How does a binder grip a surface that is both oily and acidic? This site on a bacterial DUF3791 domain-containing protein mixes hydrophobic side chains with aspartates and glutamates along its helices and a short loop. Covering the former sheds water favorably, whereas burying the latter is costly unless they find polar partners.

Target sequence: MLTKQRRNIINFMVACINEFSSKFGLSTTEAFDYLHKYNGIAFIKDHYEVEHCLGLEDTIEDLVVVCKNNGGLLT

The starting binder was a nanobody: QVQLQESGGGLVQAGGSLRLSCAASGNTSGIRVMGWYRQAPGKEREFVAAINTRGNTAYADSVKGRFTISRDNAKNTVYLQMNSLKPEDTAVYYCASPAHGYWGQGTQVTVSS

Here is the predicted structure of the unmutated complex.
């Protein structure tokens, strides 16, 4: 059972995954796996209050940086 | 590398105001979101306010209506105007870009009753 707040966070996370997938030409599964492995998913959850109020482009660039700093190779 | 330097902290009476500044130096071209975080003694660090390069803002519920974040992109400087200060606002305030792992050293804000 999902609260409204949890639904909103999940919807925002899906939007981030889809946009990240499009940016790098990845399948949605590949984008999720990469983001999860390199702490991008955790970043979205931990910083939802900030990131969902700002432009999605800003969040995607933040995710690129977060993942790179945690060992990811996508730039 | 980027260095973040806070200034403007100090001691103020409840109901008073302070303005914090955060100057960013170094290779700042990749930083899109800057923010303020605070940590009171014995508590976890919490989000206060953030701003992107276009001027969109986010605020923690506890500071809405009292604090205003602003940005001067030409100076790579972010400001936090803190009005109607309460003793509960007492904390070390950090300027940060958490995605990049950039954090300032912090500036102490103390609000006396």
């Amino acid at each position: 059972m999902l609260t409204k707040q949890r639904r909103n966070i999940i919807n925002f996370m899906v939007a981030c995954i889809n946009e990240f997938s499009s940016k790098f030409g990845l399948s949605t599964t590949e984008a999720f796996d990469y983001l999860h492995k390199y702490n991008g998913i955790a970043f979205i959850k931990d910083h939802y209050e900030v990131e969902h109020c700002l432009g999605l482009e800003d969040t995607i660039e933040d995710l690129v940086v977060v993942c790179k700093n945690n060992g990811g190779l996508l730039t | 590398q980027v260095q973040l330097q806070e200034s403007g902290g100090g001691l103020v009476q409840a109901g008073g105001s302070l303005r914090l500044s955060c100057a960013a130096s170094g290779n700042t071209s990749g930083i899109r979101v800057m923010g303020w975080y605070r940590q009171a003694p014995g508590k976890e660090r919490e989000f206060v306010a953030a701003i992107n390069t276009r001027g969109n803002t986010a605020y923690a519920d506890s500071v809405k209506g009292r604090f205003t974040i602003s940005r001067d992109n030409a100076k790579n400087t972010v400001y936090l105007q803190m009005n109607s200060l309460k003793p509960e606002d007492t904390a070390v305030y950090y300027c940060a870009s958490p995605a990049h792992g950039y954090w300032g050293q912090g500036t102490q804000v103390t609000v006396s009753s």

Numbering runs sequentially along each chain, not by an antibody scheme, and every swap was made in the binder. All structures and binding effects here were computed, not measured.

## Round 1

V33G+A50V was predicted to impair binding. In CDR1, Val33 had rested against target Leu54 and Asp58, whereas glycine held no steady contact. In CDR2, the binder's new valine packed against target Val50 and Leu54, where alanine had only grazed the former. That gain may not have repaid the lost side chain.

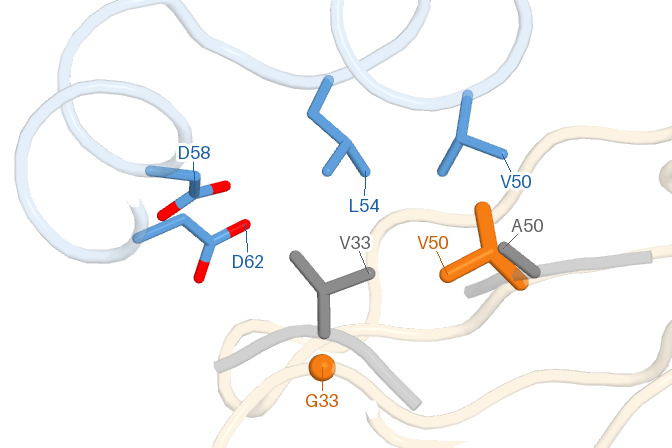
V33G+A50V near target Val50, Leu54 and Asp58, with old side chains gray, new ones orange and target residues blue. In every panel, a dashed line is a polar contact in that particular model; only those that persist from model to model count as bonds in the text.

## Round 2

N56I+A99N was predicted to impair binding severely. Ile56 in CDR2 settled against target Leu54, but Asn99 in CDR3 kept only alanine's contact with target Phe43, dropping Asp62. The pose shifted, and binder Val33 and His100 lost their hydrophobic partners. A larger, polar residue may fit poorly at 99, though neither swap was tested alone.

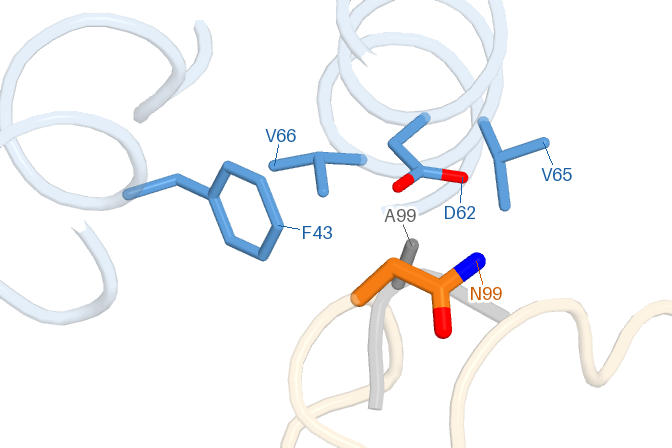
A99N beside target Phe43, Asp62, Val65 and Val66.

## Round 3

On its own, A50I was predicted to impair binding greatly. Alanine had just brushed target Val50; with isoleucine, the complex could not be placed reliably. Crowding is a possible cause, but there were no contacts to check.

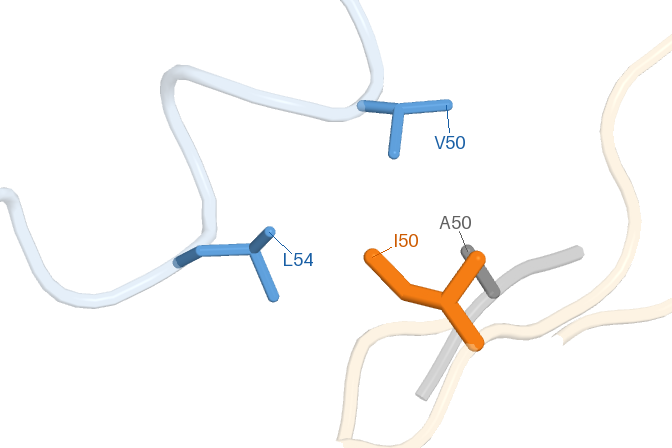
A50I with target Val50 and Leu54.

## Round 4

Y59F left predicted binding essentially unchanged. Either ring at this CDR2 position only skimmed target Glu49, so the hydroxyl apparently contributed little.

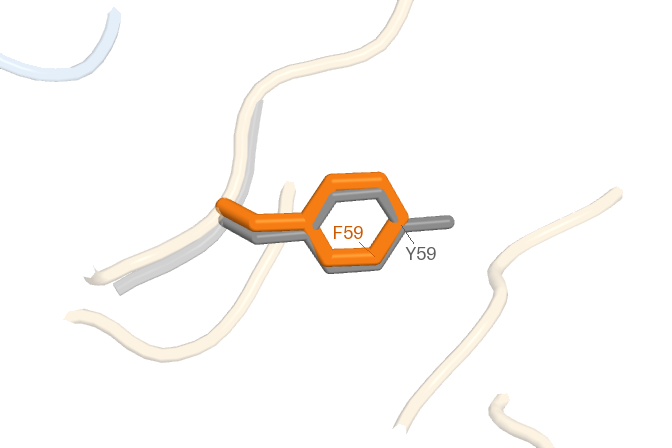
Y59F, with no target residue close enough to draw.

## Round 5

The pair A50I+N52K was predicted to impair binding. Ile50 now packed against target Val50 and Leu54. Lys52 replaced asparagine's hydrogen bond to target Asp58 with a salt bridge, and binder Arg32 gained another with target Glu61. The richer contacts do not explain the setback, although exposed ion pairs often barely repay the cost of displacing water.

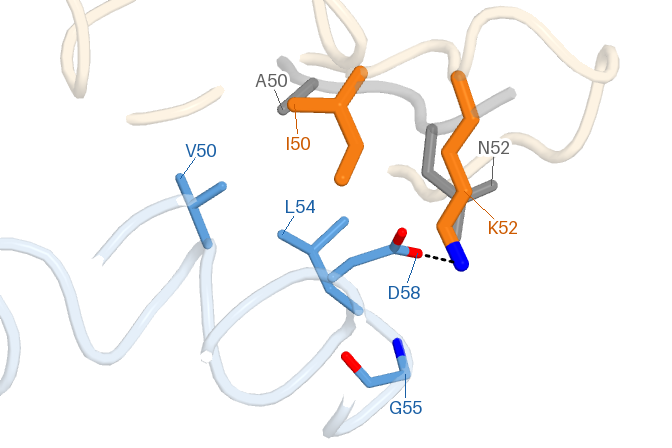
A50I+N52K near target Val50, Leu54 and Asp58.

## Round 6

V33K was predicted to improve binding and became the incumbent. Valine had lain against target Leu54 and Asp58. Lysine kept the Leu54 contact and formed salt bridges with target Glu51 and Asp62, while binder Ala58 also reached Leu54. A greasy stem ending in a positive charge probably suited this mixed patch.

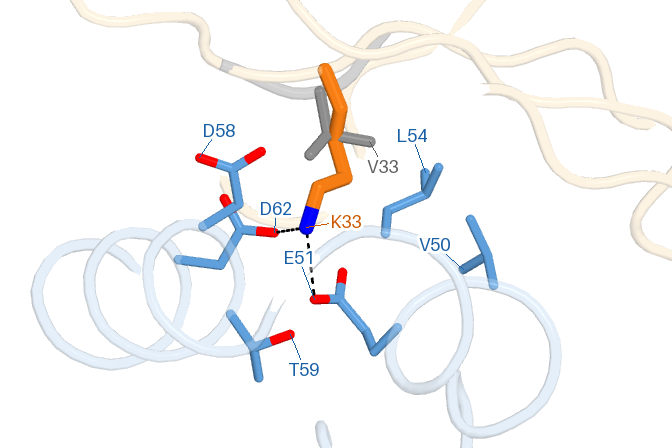
V33K among target Glu51, Leu54, Asp58 and Asp62.

## Round 7

A large impairment of binding was predicted for A50L+A58G. Leucine pressed more fully on target Val50 and Leu54, but glycine surrendered Ala58's packing on target Cys53 and Leu54. Binder Asn52 also lost a hydrogen bond to the Leu54 backbone, and Pro98 left target His47. Adding bulk in one place and removing it nearby may have unseated CDR2.

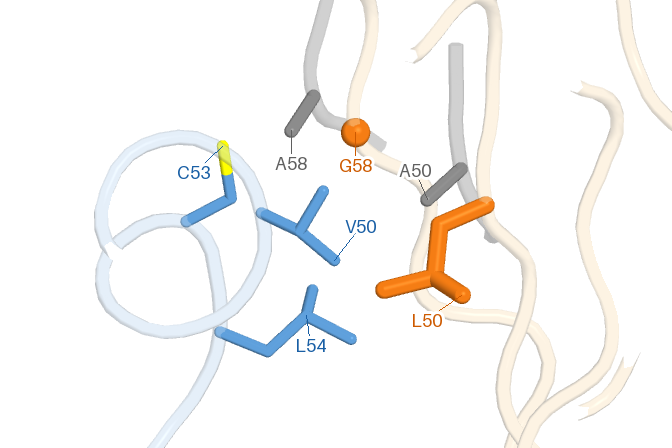
A50L+A58G against target Val50, Cys53 and Leu54.

## Round 8

A50W+R54N was predicted to impair binding sharply. Tryptophan covered target Val50 and Leu54, but binder Asn52 lost its backbone hydrogen bond and Ala58 its Leu54 contact. Replacing Arg54 in CDR2 also removed a salt bridge to target Asp58. Either the large ring or the missing charge could have been responsible.

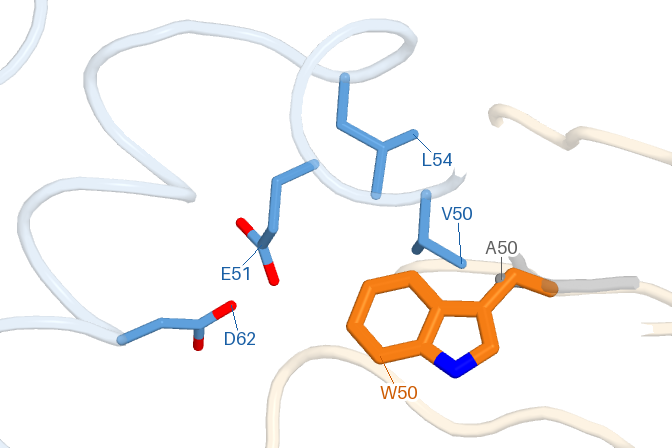
A50W near target Val50, Glu51, Leu54 and Asp62.

## Round 9

With T57L+H100Y, the prediction was impaired binding. Leu57 in CDR2, like threonine, stayed at the fringe of the target's loop, and Tyr100 in CDR3 leaned on target Val65 as histidine had. Such similar contacts leave the decline unexplained.

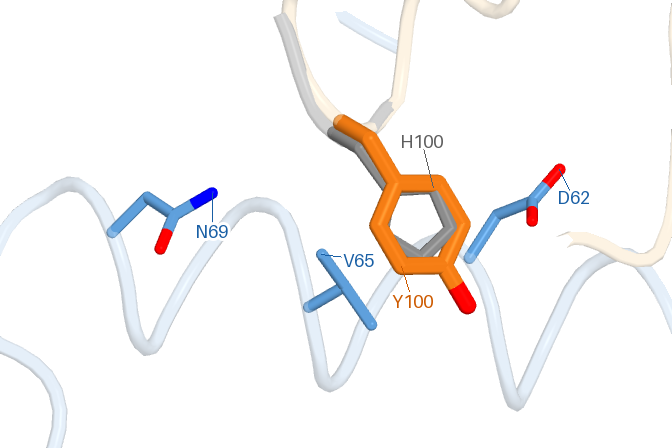
H100Y beside target Asp62, Val65 and Asn69.

## Round 10

K33V+T57L was predicted to impair binding. Valine still touched target Leu54 but could not replace lysine's salt bridges to Glu51 and Asp62, and Leu57 remained peripheral. Undoing round 6 plausibly mattered, though the leucine may have shared the blame.

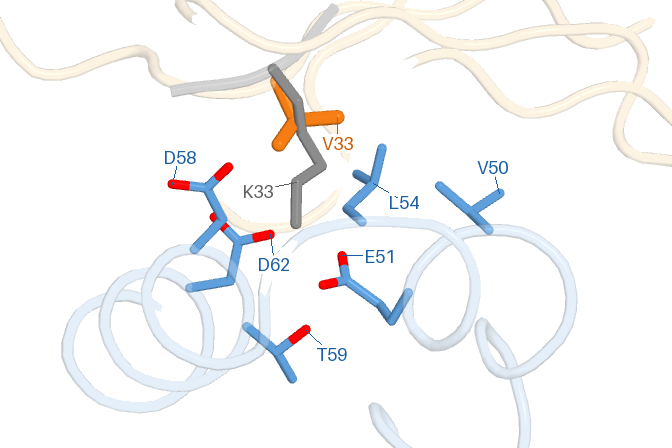
K33V among target Glu51, Leu54, Asp58 and Asp62.

## Round 11

For A50T+N52G, binding was predicted to be heavily impaired. Threonine made fuller contact than alanine with target Val50 and Leu54. Glycine, however, abandoned both of Asn52's hydrogen bonds, to target Asp58 and the Leu54 backbone, which may have anchored CDR2.

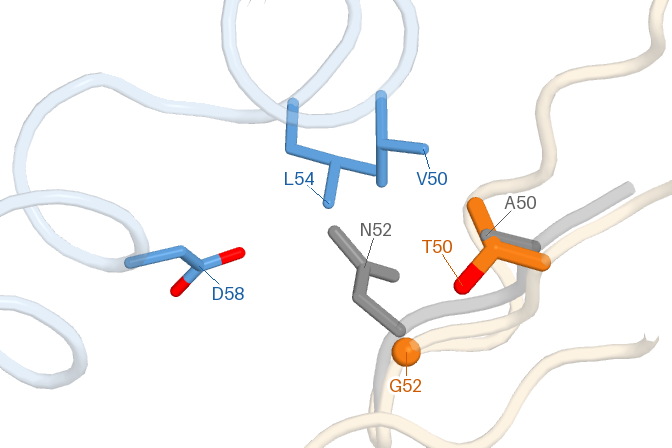
A50T+N52G near target Val50, Leu54 and Asp58.

## Round 12

R32H+A50V was predicted to improve binding, and both swaps entered the incumbent. Arg32 in CDR1 had lain along target Asp58 and Glu61. The shorter histidine hydrogen-bonded to the Asp58 backbone and to Asp62, while the new valine packed on target Val50 and Leu54. Together these apparently outweighed two losses at Leu54: binder Lys33's packing and Asn52's backbone bond.

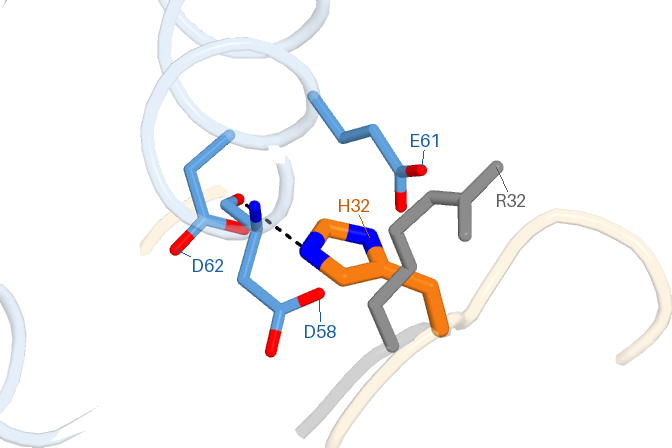
R32H with target Asp58, Glu61 and Asp62.

## Round 13

V50E+N52T was predicted to impair binding substantially. Glutamate kept valine's contact with target Val50 but lost Leu54 and brought its negative charge close to target Glu51. Threonine touched target Asp58 without asparagine's hydrogen bond. In this setting, repulsion and the missing bond could both have hurt.

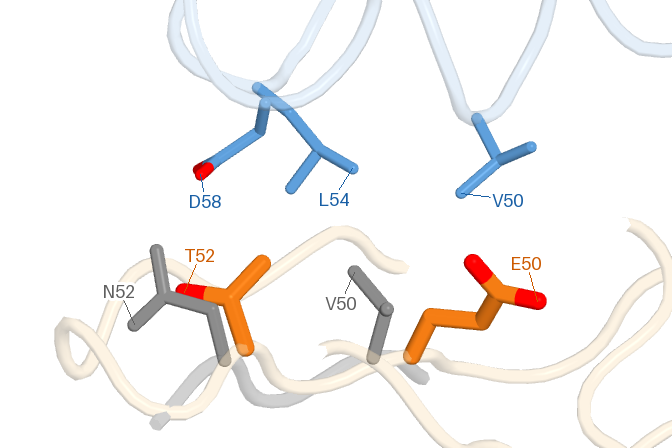
V50E+N52T near target Val50, Leu54 and Asp58.

## Round 14

H32R+K33V brought a steep predicted impairment of binding. Arginine formed a salt bridge with target Asp58, but histidine's hydrogen bonds vanished. Valine packed on target Leu54 and Asp58 in place of lysine's bridges to Glu51 and Asp62. CDR1 seemingly gave up more polar pairing than it recovered.

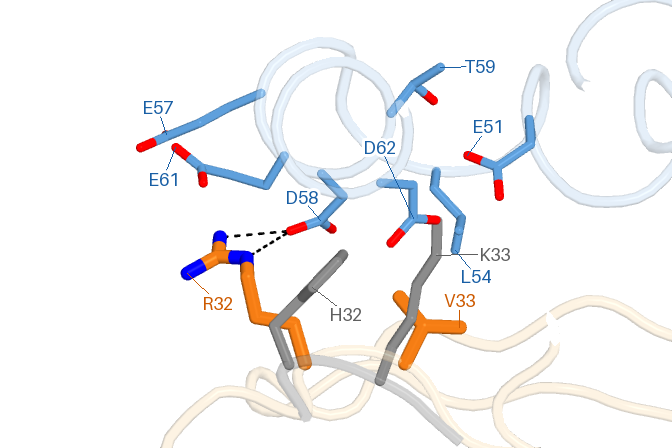
H32R+K33V among target Glu51, Leu54, Asp58, Glu61 and Asp62.

## Round 15

N52V+A99G was predicted to impair binding drastically. Asn52 had hydrogen-bonded to target Asp58, and Ala99 had nestled against target Phe43 and Asp62. With the amide and the methyl both gone, no dependable pose emerged, so their separate roles could not be resolved.

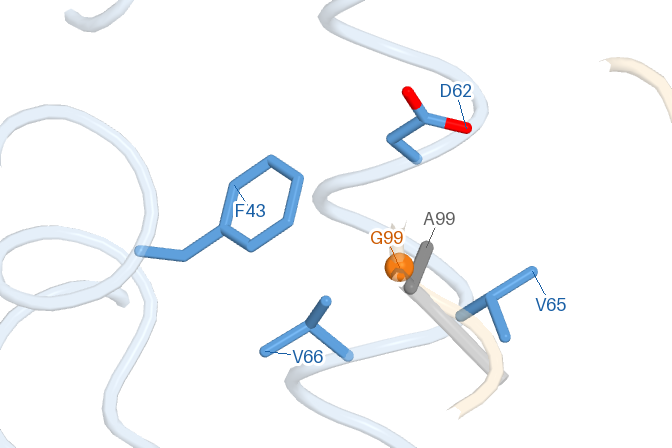
A99G beside target Phe43, Asp62, Val65 and Val66.

## Round 16

K33V+V50E was predicted to improve binding greatly and became the incumbent. The pose shifted. Val33 gave up lysine's salt bridges and packed on target Val50. Binder Glu50 left valine's contact with Leu54, stayed against target Val50 and hydrogen-bonded to target His47. Binder Asn52 traded target Asp58 for the Val50 backbone, and His32 bonded to target Glu61.

Each swap had earlier appeared in losing combinations. Together they seem to have allowed a different seating, in which the glutamate had a partner instead of a repelling neighbor.

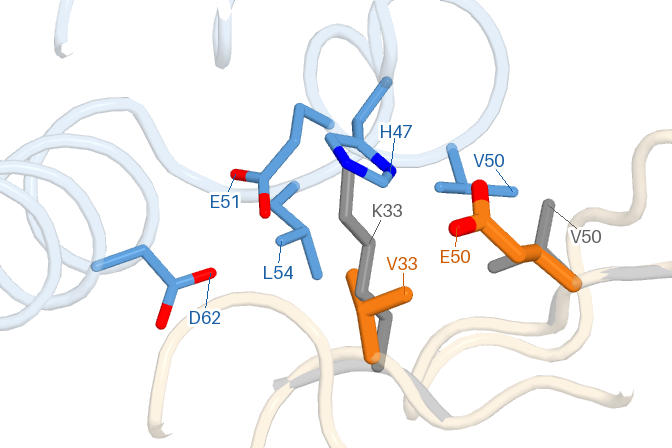
K33V+V50E near target His47, Val50, Glu51 and Leu54, with the old binder laid onto the new pose.

## Round 17

V33Y+R54A was predicted to impair binding strongly. Tyrosine spread beyond target Val50 to Phe43, His47 and Glu51, while alanine lost Arg54's packing on target Leu54. A backbone hydrogen bond to target Asn69 passed from binder His100 to Ala99. The ring may have displaced CDR3, or the arginine's contact may have been missed.

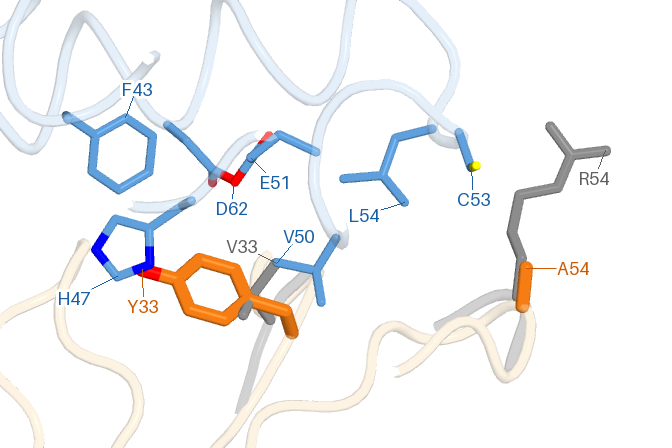
V33Y+R54A near target Phe43, His47, Val50, Glu51 and Leu54.

## What the target wants

The best design came from round 16 and was predicted to bind far better than the start, with a confidently modelled interface. Because position 33 had returned to valine, its net change was only R32H+A50E.

Final sequence: QVQLQESGGGLVQAGGSLRLSCAASGNTSGIHVMGWYRQAPGKEREFVAEINTRGNTAYADSVKGRFTISRDNAKNTVYLQMNSLKPEDTAVYYCASPAHGYWGQGTQVTVSS

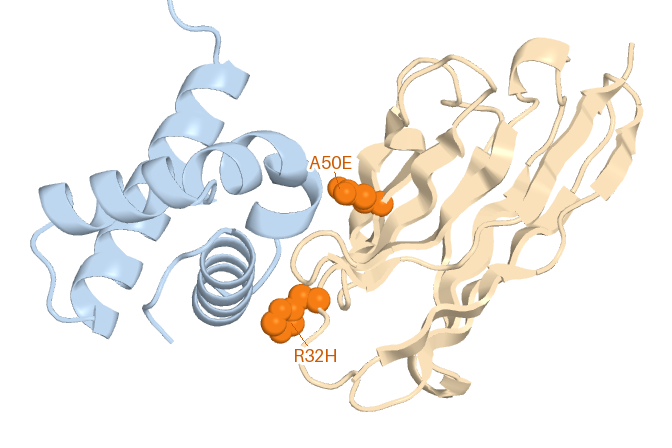
The final complex, with the target pale blue, the binder pale orange and side chains differing from the start as orange spheres.

The predictions favor compact hydrophobic contacts surrounded by well-placed hydrogen bonds. In CDR1, that means histidine at 32, bonding to target Glu61, and valine at 33, covering target Val50. In CDR2, it means glutamate at 50 for target His47, asparagine at 52 for the target backbone, and Arg54, Asn56 and Ala58 resting on target Leu54, Cys53 and Glu49, respectively. In CDR3, Pro98 meets target His47, the small Ala99 fits against Phe43 and Asp62, and His100 reaches Val65 and Asn69.

Binder positions 33 and 50 are best chosen together: lysine at 33 was favored in the earlier pose, and valine once glutamate stood beside it. The predictions discourage large hydrophobic residues at 50, an unpartnered acid near target Glu51, and trimming contact residues to glycine. Every design that replaced Asn52, Arg54 or Ala99 also fared worse, though each carried a second swap.